The target is an AAA+ ATPase domain-containing protein from Lophotrochozoa.

Target sequence: MTARHIILTGPPGVGKSTLIQKACDAIKSKGISVQGFYTEEIRSGGRRTGFDVVTLDGKRGPLARVSEGGDGLPSSKKRDYKVGQYSVQLQSFEQIALPTLHLKDEKCVIVIDEIGKMELFSQTFIQCVRSILDNDTTTVLATIPICKGKPIPFVEEIRHRQDSQVFTISQSNRNSILGDILQAVQASVK

Starting minibinder sequence: SYKPLIEKYRNMTDEEFFDWLYEQAEINPEVWDEYDDVVDEHGVKDDEELLEVMKQLLEEAENQ

Folding the sequences together gives this model.
């Protein structure tokens, strides 16, 4: 049986986001309905300073920024979410990303880049992702972190779902694996 | 500069280094920059090549 969901994983910086965007463009060109979001790094002075969420329909907002250290006054009290040196802009993420995850009555591909530590502060996002993954008419095309270091339980749940086909992206295969990803997506959407 | 990355590698097994590196590169921009520099400057294609490069860099640092 063809897997319903296509999951990309691989080392940091290997090009998962680029590959998922290329796959999205190819899927759109075949007339298949696509929605969802990606993340993009933000740089300042040649240094990575954060990430934005960017929807497929062109909306954009912050996902995370390097914590600059405050003046000691609380600027976001109970909603101050941190991953390492990043402060997660949870309200922005939810306002921008969650509308793109609504379920449809028709077959569609929902792109999620990435289901990772920053996004998983949103309980609503977790609920949306579970609903989408459990839905019979929706194909998810998503990225997840590589399983190194401390595992993330929800990510490992997705990685090991019976209906997930996992592609491990490496520097050696990233320029040749797109066709296989597209075949898997097309087979699922049928 | 990726000298701090070499120092980390010195103090870890290969497995410990990968577990630490791949977690930290996603959450620590300084570690990300060091990792990205090594991969770009040495044309690293996979984990095995990364280890070979790290071993080479450590040997060079020890011979200074």
């Amino acid at each position: 049986m063809t897997a319903r969901h296509i999951i990309l994983t691989g080392p940091p910086g290997v090009g998962k986001s680029t590959l998922i965007q290329k796959a999205c463009d190819a899927i759109k060109s075949k007339g298949i309905s696509v929605q969802g979001f990606y993340t993009e790094e933000i740089r300042s002075g040649g240094r990575r300073t954060g990430f934005d969420v960017v929807t497929l329909d062109g909306k954009r907002g912050p996902l995370a920024r390097v914590s600059e250290g405050g003046d000691g006054l609380p600027s976001s009290k109970k909603r101050d979410y941190k991953v390492g040196q990043y402060s997660v802009q949870l309200q922005s993420f939810e306002q921008i990303a969650l509308p793109t995850l609504h379920l449809k009555d028709e077959k569609c591909v929902i792109v999620i880049d990435e289901i990772g530590k920053m996004e998983l502060f949103s309980q609503t996002f977790i609920q949306c992702v579970r609903s989408i993954l459990d839905n019979d008419t929706t194909t998810v095309l998503a990225t997840i972190p590589i399983c190194k270091g401390k595992p993330i339980p929800f990510v490992e749940e997705i990685r090991h779902r019976q209906d997930s086909q996992v592609f491990t992206i490496s520097q050696s295969n990233r320029n040749s694996i797109l066709g296989d990803i597209l075949q898997a997506v097309q087979a699922s959407v049928k | 500069s990726y000298k701090p990355l070499i120092e980390k590698y010195r103090n870890m097994t290969d497995e410990e280094f990968f577990d630490w590196l791949y977690e930290q590169a996603e959450i620590n921009p300084e570690v990300w920059d060091e990792y990205d520099d090594v991969v770009d400057e040495h044309g690293v294609k996979d984990d095995e090549e990364l280890l070979e490069v790290m071993k080479q860099l450590l040997e060079e640092a020890e011979n200074q």

All structures and binding effects described here come from computational prediction, not from measurement.

## Mutant 1

Carrying Trp32Asn, the binder is predicted to interact with the target more weakly than the starting design, which is the first baseline. Trp32, in binder helix 3, rests against target loop residues Pro12 and Gly13 and strand residue Arg48. The mutant cannot be placed reliably, plausibly because a small, polar asparagine cannot cover the same surface.

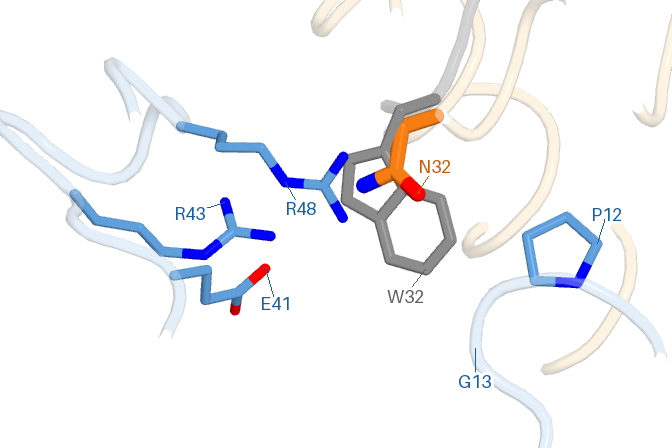
Trp32Asn, with the old side chain in gray, the new one in orange, and target residues including Pro12, Gly13 and Arg48 in blue. These views use one predicted model apiece and draw its polar contacts as dashes; the text counts only contacts that most of the models share.

## Mutant 2

Applied to the baseline, Phe18Tyr/Asp19Tyr is predicted to disfavor binding. In binder helix 2, Phe18 grazes target Lys148 and Asp19 lies against target Gly149. A bulky ring at 19 may crowd this loop, but the mutant's binding mode is uncertain and neither change is tested alone.

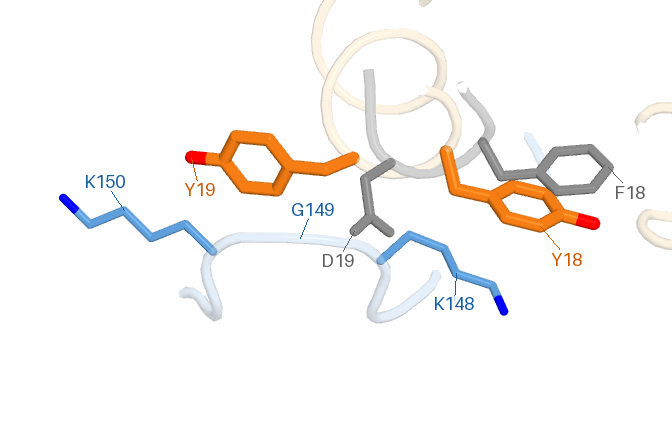
Phe18Tyr/Asp19Tyr beside target Lys148, Gly149 and Lys150.

## Mutant 3

Glu23Tyr/Trp32Val is expected to leave the binder holding the target less tightly. It removes both the salt bridge from Glu23, in binder helix 2, to target Lys117 and the ring covering target Pro12, Gly13 and Arg48. No dependable complex emerges, and either loss could be responsible.

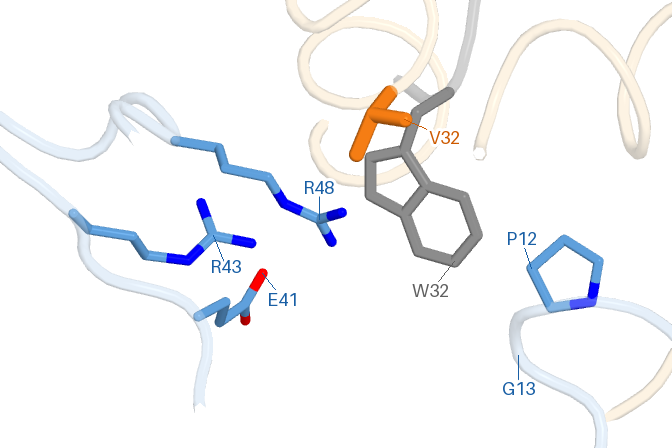
Trp32Val near target Pro12, Gly13 and Arg48.

## Mutant 4

Glu23Tyr/Trp32Glu impairs predicted binding. The same salt bridge and aromatic packing are given up, and the binder finds no well-defined position. Glutamate at 32 could in principle pair with target Arg48, but that possibility apparently does not compensate.

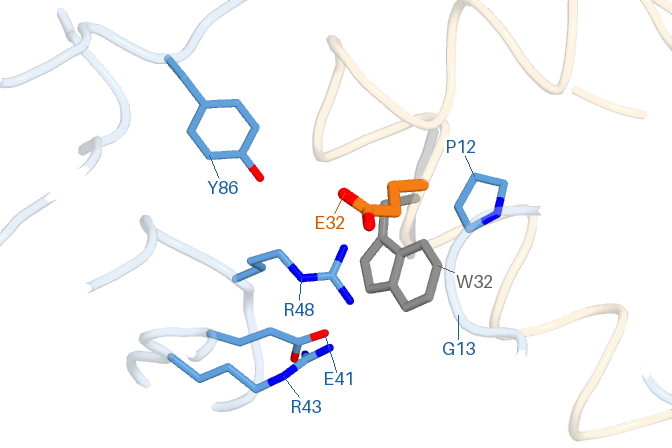
Trp32Glu near target Pro12, Gly13, Arg43 and Arg48.

## Mutant 5

Against the target, the Lys45Thr mutant is predicted to perform on par with the baseline, and the change is not kept. Both residues at this binder loop position only brush target Gln171 and Ser172, consistent with a peripheral role.

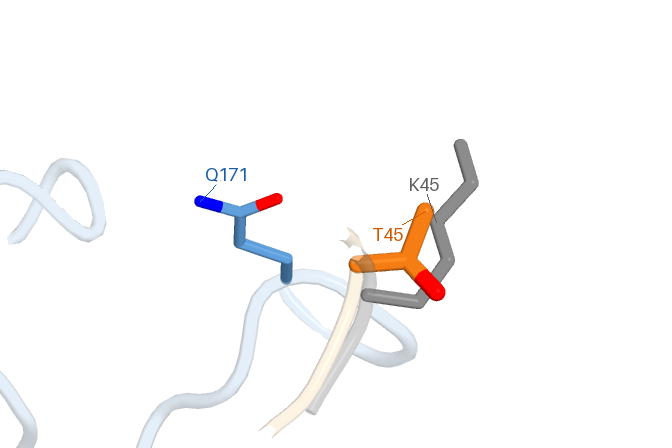
Lys45Thr beside target Gln171.

## Mutant 6

With Phe18Gln/Glu23Tyr, the binder's modelled interaction is weaker than the baseline's. Binder Phe18 has little contact with target Lys148 to lose, whereas replacing Glu23 removes the charge pairing with target Lys117. The latter may matter more, although the mutant yields no trustworthy geometry to support this.

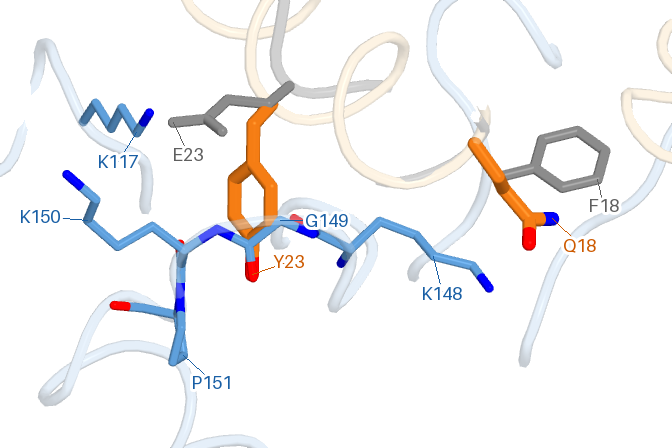
Phe18Gln/Glu23Tyr laid onto the baseline's pose, near target Lys117, Lys148 and Lys150.

## Mutant 7

Introduced into the baseline, Tyr22Pro/Glu23Leu is computed to disfavor binding. Binder Tyr22 nestles among target Pro11, Pro12, Ile146 and Lys148. Proline removes that ring and may distort helix 2, while leucine at 23 cannot form the salt bridge to target Lys117. Any of these could explain why the mutant has no clear placement.

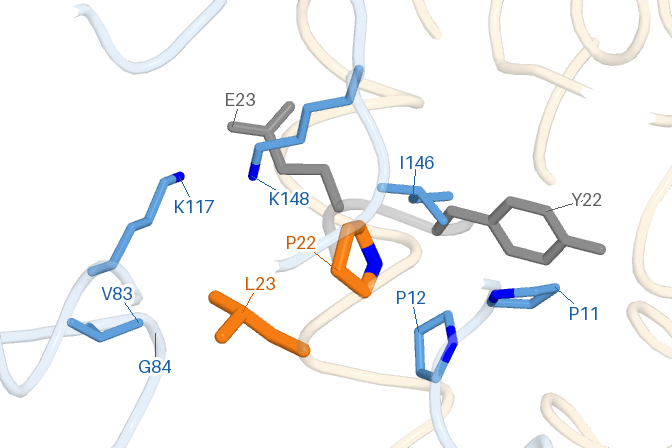
Tyr22Pro/Glu23Leu among target Pro11, Pro12, Lys117, Ile146 and Lys148.

## Mutant 8

Asp19Gln/Ile27Leu is expected to leave the binder less tightly bound. Binder Asp19 meets target Gly149, while Ile27, ending helix 2, fits against target Val83 and Gly84 and shares a backbone hydrogen bond with target Gln85. Side-chain length at 19 or branching at 27 may matter, but the mutant complex is too uncertain to distinguish them.

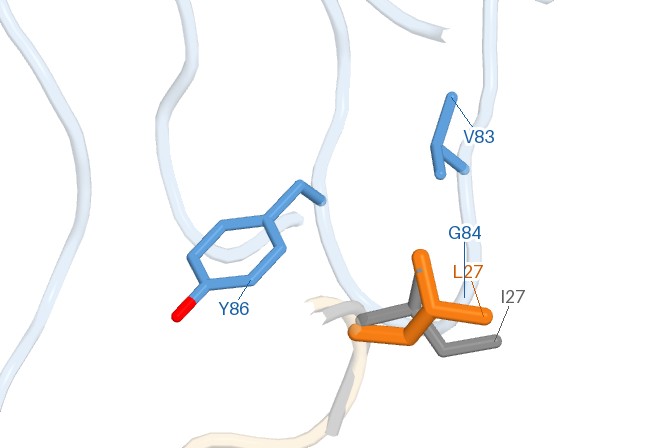
Ile27Leu beside target Val83, Gly84 and Tyr86.

## Mutant 9

Glu23Lys is predicted to impair binding. It replaces the acidic partner of target Lys117 with another positive charge, and no convincing bound arrangement results. Repulsion from this lysine-rich part of the target is a reasonable inference.

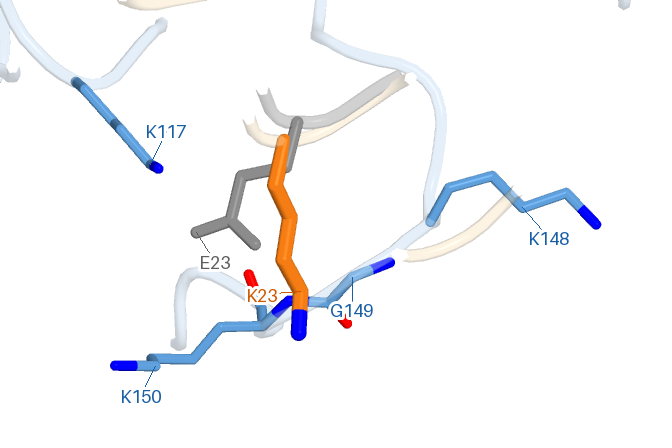
Glu23Lys laid onto the baseline's pose, near target Lys117, Lys148 and Lys150.

## Mutant 10

The Glu23Trp/Trp32Tyr mutant is predicted to perform far better than the baseline, which it replaces. Binder Trp23 trades the salt bridge for packing against target Lys117 and Lys150, whose long aliphatic segments can suit an indole ring. Binder Tyr32 preserves the contacts with target Pro12, Gly13 and Arg48.

Elsewhere on the binder, Glu26 takes over the salt bridge to target Lys117, Phe18 settles against target Lys148, and Asp19 hydrogen-bonds to the backbone of target Gly149. The gains cluster around position 23, but the contributions of the two changes cannot be separated.

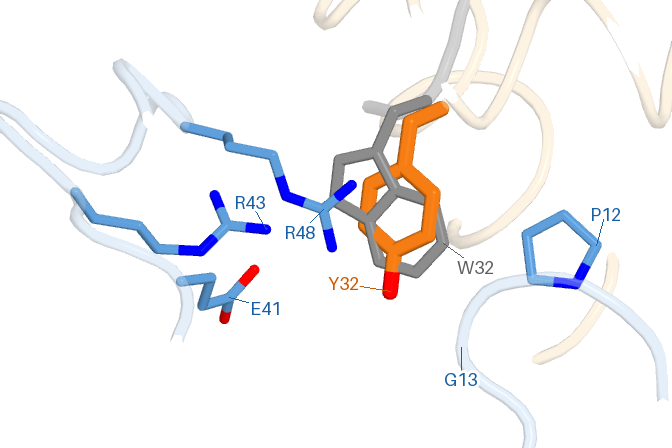
Trp32Tyr near target Pro12, Gly13 and Arg48.

## Mutant 11

Carrying Phe18Ile/Asn28Asp, the binder forms a stronger predicted interaction, and both changes join the baseline. Binder residue 18 still contacts target Lys148, and binder loop residue 28 still contacts target Gln85. Binder Tyr35 recovers its packing on target Pro12 and its hydrogen bond to that residue's backbone. The benefit may be indirect, since contacts at the changed positions do not explain it.

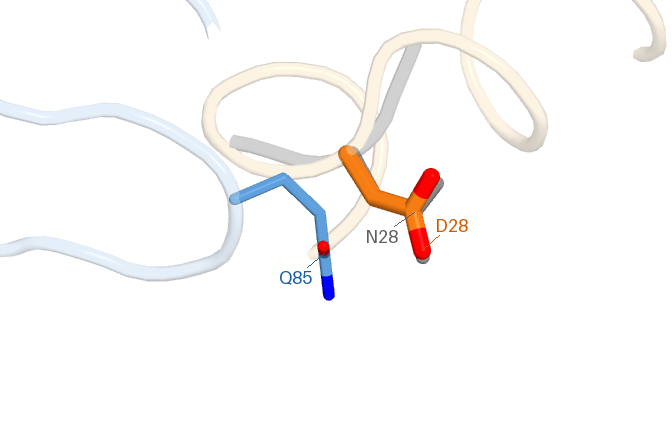
Asn28Asp beside target Gln85.

## Mutant 12

Applied to this baseline, Pro29His disfavors modelled binding. Pro29, at the start of binder helix 3, sits against target Arg48, Gln85 and Tyr86. Histidine retains only the Arg48 packing, although backbone hydrogen bonds appear from His29 to target Gln85 and from binder Ala25 to target Arg48. These seem not to make up for proline's compact, rigid fit.

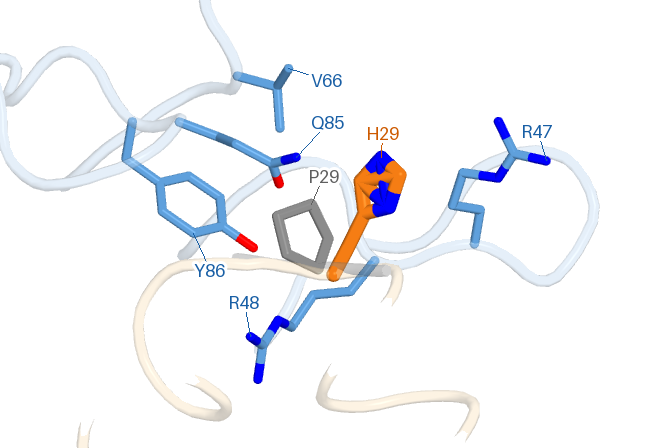
Pro29His among target Arg48, Gln85 and Tyr86.

## Mutant 13

Asp36Met is expected to leave the binder more tightly bound, and it is carried forward. Asp36, in binder helix 3, has no persistent contact, whereas methionine reaches target Gly13. Covering the glycine with a flexible, nonpolar side chain appears to outweigh the loss of the hydrogen bond from binder Tyr35 to target Pro12.

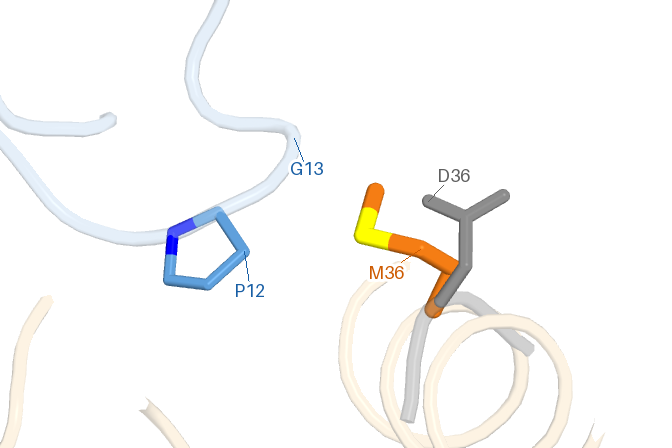
Asp36Met beside target Pro12 and Gly13.

## Mutant 14

Trp23Tyr/Val44Tyr severely impairs predicted binding. In the baseline, binder Trp23 spans target Lys117, Lys150 and Ile152. Tyrosine instead meets target Lys117 and Gly149, and binder Asp19 loses its packing and hydrogen bond with that glycine. Binder loop residue 44 only skims target Gln171 in either form, so position 23 is the likelier cause, though it is not isolated.

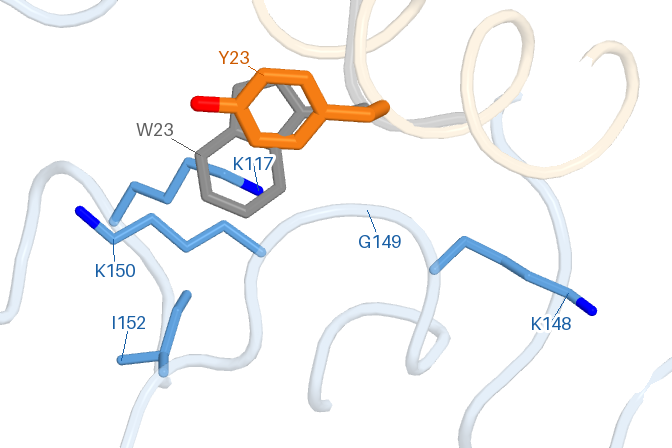
Trp23Tyr among target Lys117, Gly149, Lys150 and Ile152.

## Mutant 15

Against the target, the Ala25Gly mutant is computed to perform far worse than the baseline. Binder Ala25 touches target Pro12, and without its methyl group the complex is no longer reliably defined. Glycine may both leave a gap and loosen helix 2.

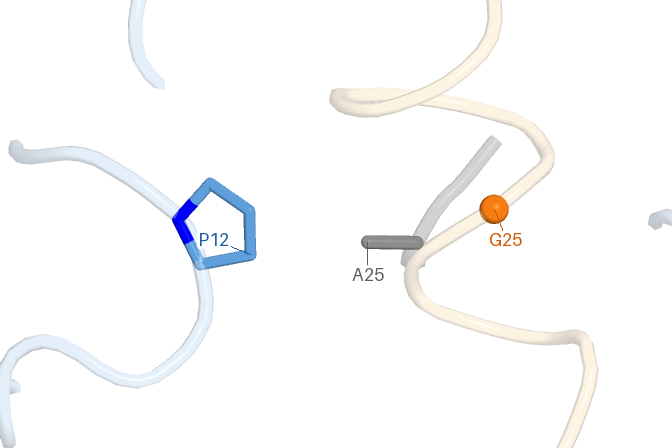
Ala25Gly beside target Pro12.

## Mutant 16

With Glu26Met, the binder's predicted interaction is far weaker than the baseline's. Glu26, in binder helix 2, lies on target Pro12 and pairs with target Lys117, despite the like charge of target Glu114 nearby. Methionine keeps only the Pro12 contact, and binder Trp23 loses touch with target Lys150 and Ile152. The salt bridge may therefore also organize the neighboring packing.

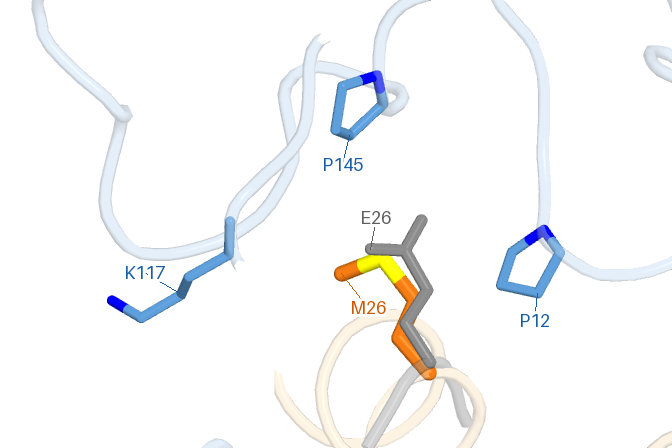
Glu26Met near target Pro12, Lys117 and Pro145.

## Mutant 17

Applied to the baseline, Glu26Tyr/Lys45Asn is predicted to disfavor binding strongly. Binder Tyr26 leans on target Lys117 and hydrogen-bonds to its backbone, and binder Val39 gains contact with target Gln171. However, position 26 loses its salt bridge and its contact with target Pro12, and binder Trp23 parts from target Ile152. Position 45 stays marginal, which suggests that losing Glu26 is the main cost.

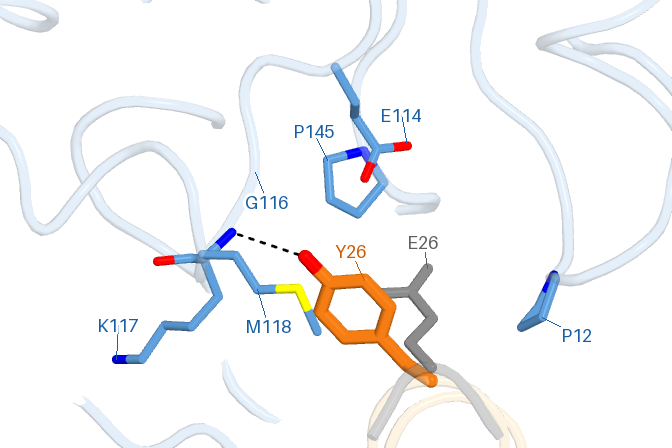
Glu26Tyr near target Pro12, Glu114 and Lys117.

## The final design and the target's preferences

The best design is mutant 13, which carries Phe18Ile/Glu23Trp/Asn28Asp/Trp32Tyr/Asp36Met. Its interface is modelled with confidence, and its predicted binding is far better than that of the start.

Final sequence: SYKPLIEKYRNMTDEEFIDWLYWQAEIDPEVYDEYMDVVDEHGVKDDEELLEVMKQLLEEAENQ

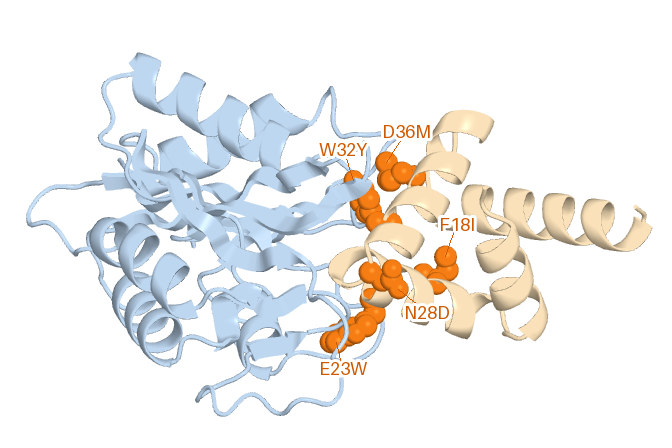
The final complex, with the target in pale blue, the binder in pale orange and the side chains that differ from the start as orange spheres.

The predictions favor a binder that encloses target Pro12 and Gly13 with aromatic and nonpolar side chains: Tyr22 and Ala25 from helix 2, and an aromatic ring at 32, Tyr35 and Met36 from helix 3. Facing the target's lysines, they favor a broad tryptophan ring at binder position 23, together with glutamate at 26 to pair with target Lys117.

Around this core, the preferred binder keeps Ile27 and Pro29 against the target stretch from Val83 to Tyr86, Asp19 at target Gly149, and Asp33 in a salt bridge with target Arg43, although positions 33 and 35 are never varied. Binder Ile18 and Asp28 are supported only as a pair, and position 45 tolerates threonine.

The predictions argue against lysine at binder position 23, glycine at 25, uncharged replacements at 26, histidine at 29 and asparagine at 32. Paired changes also caution, less conclusively, against proline at 22, tyrosine at 23 and other nonaromatic residues at 32.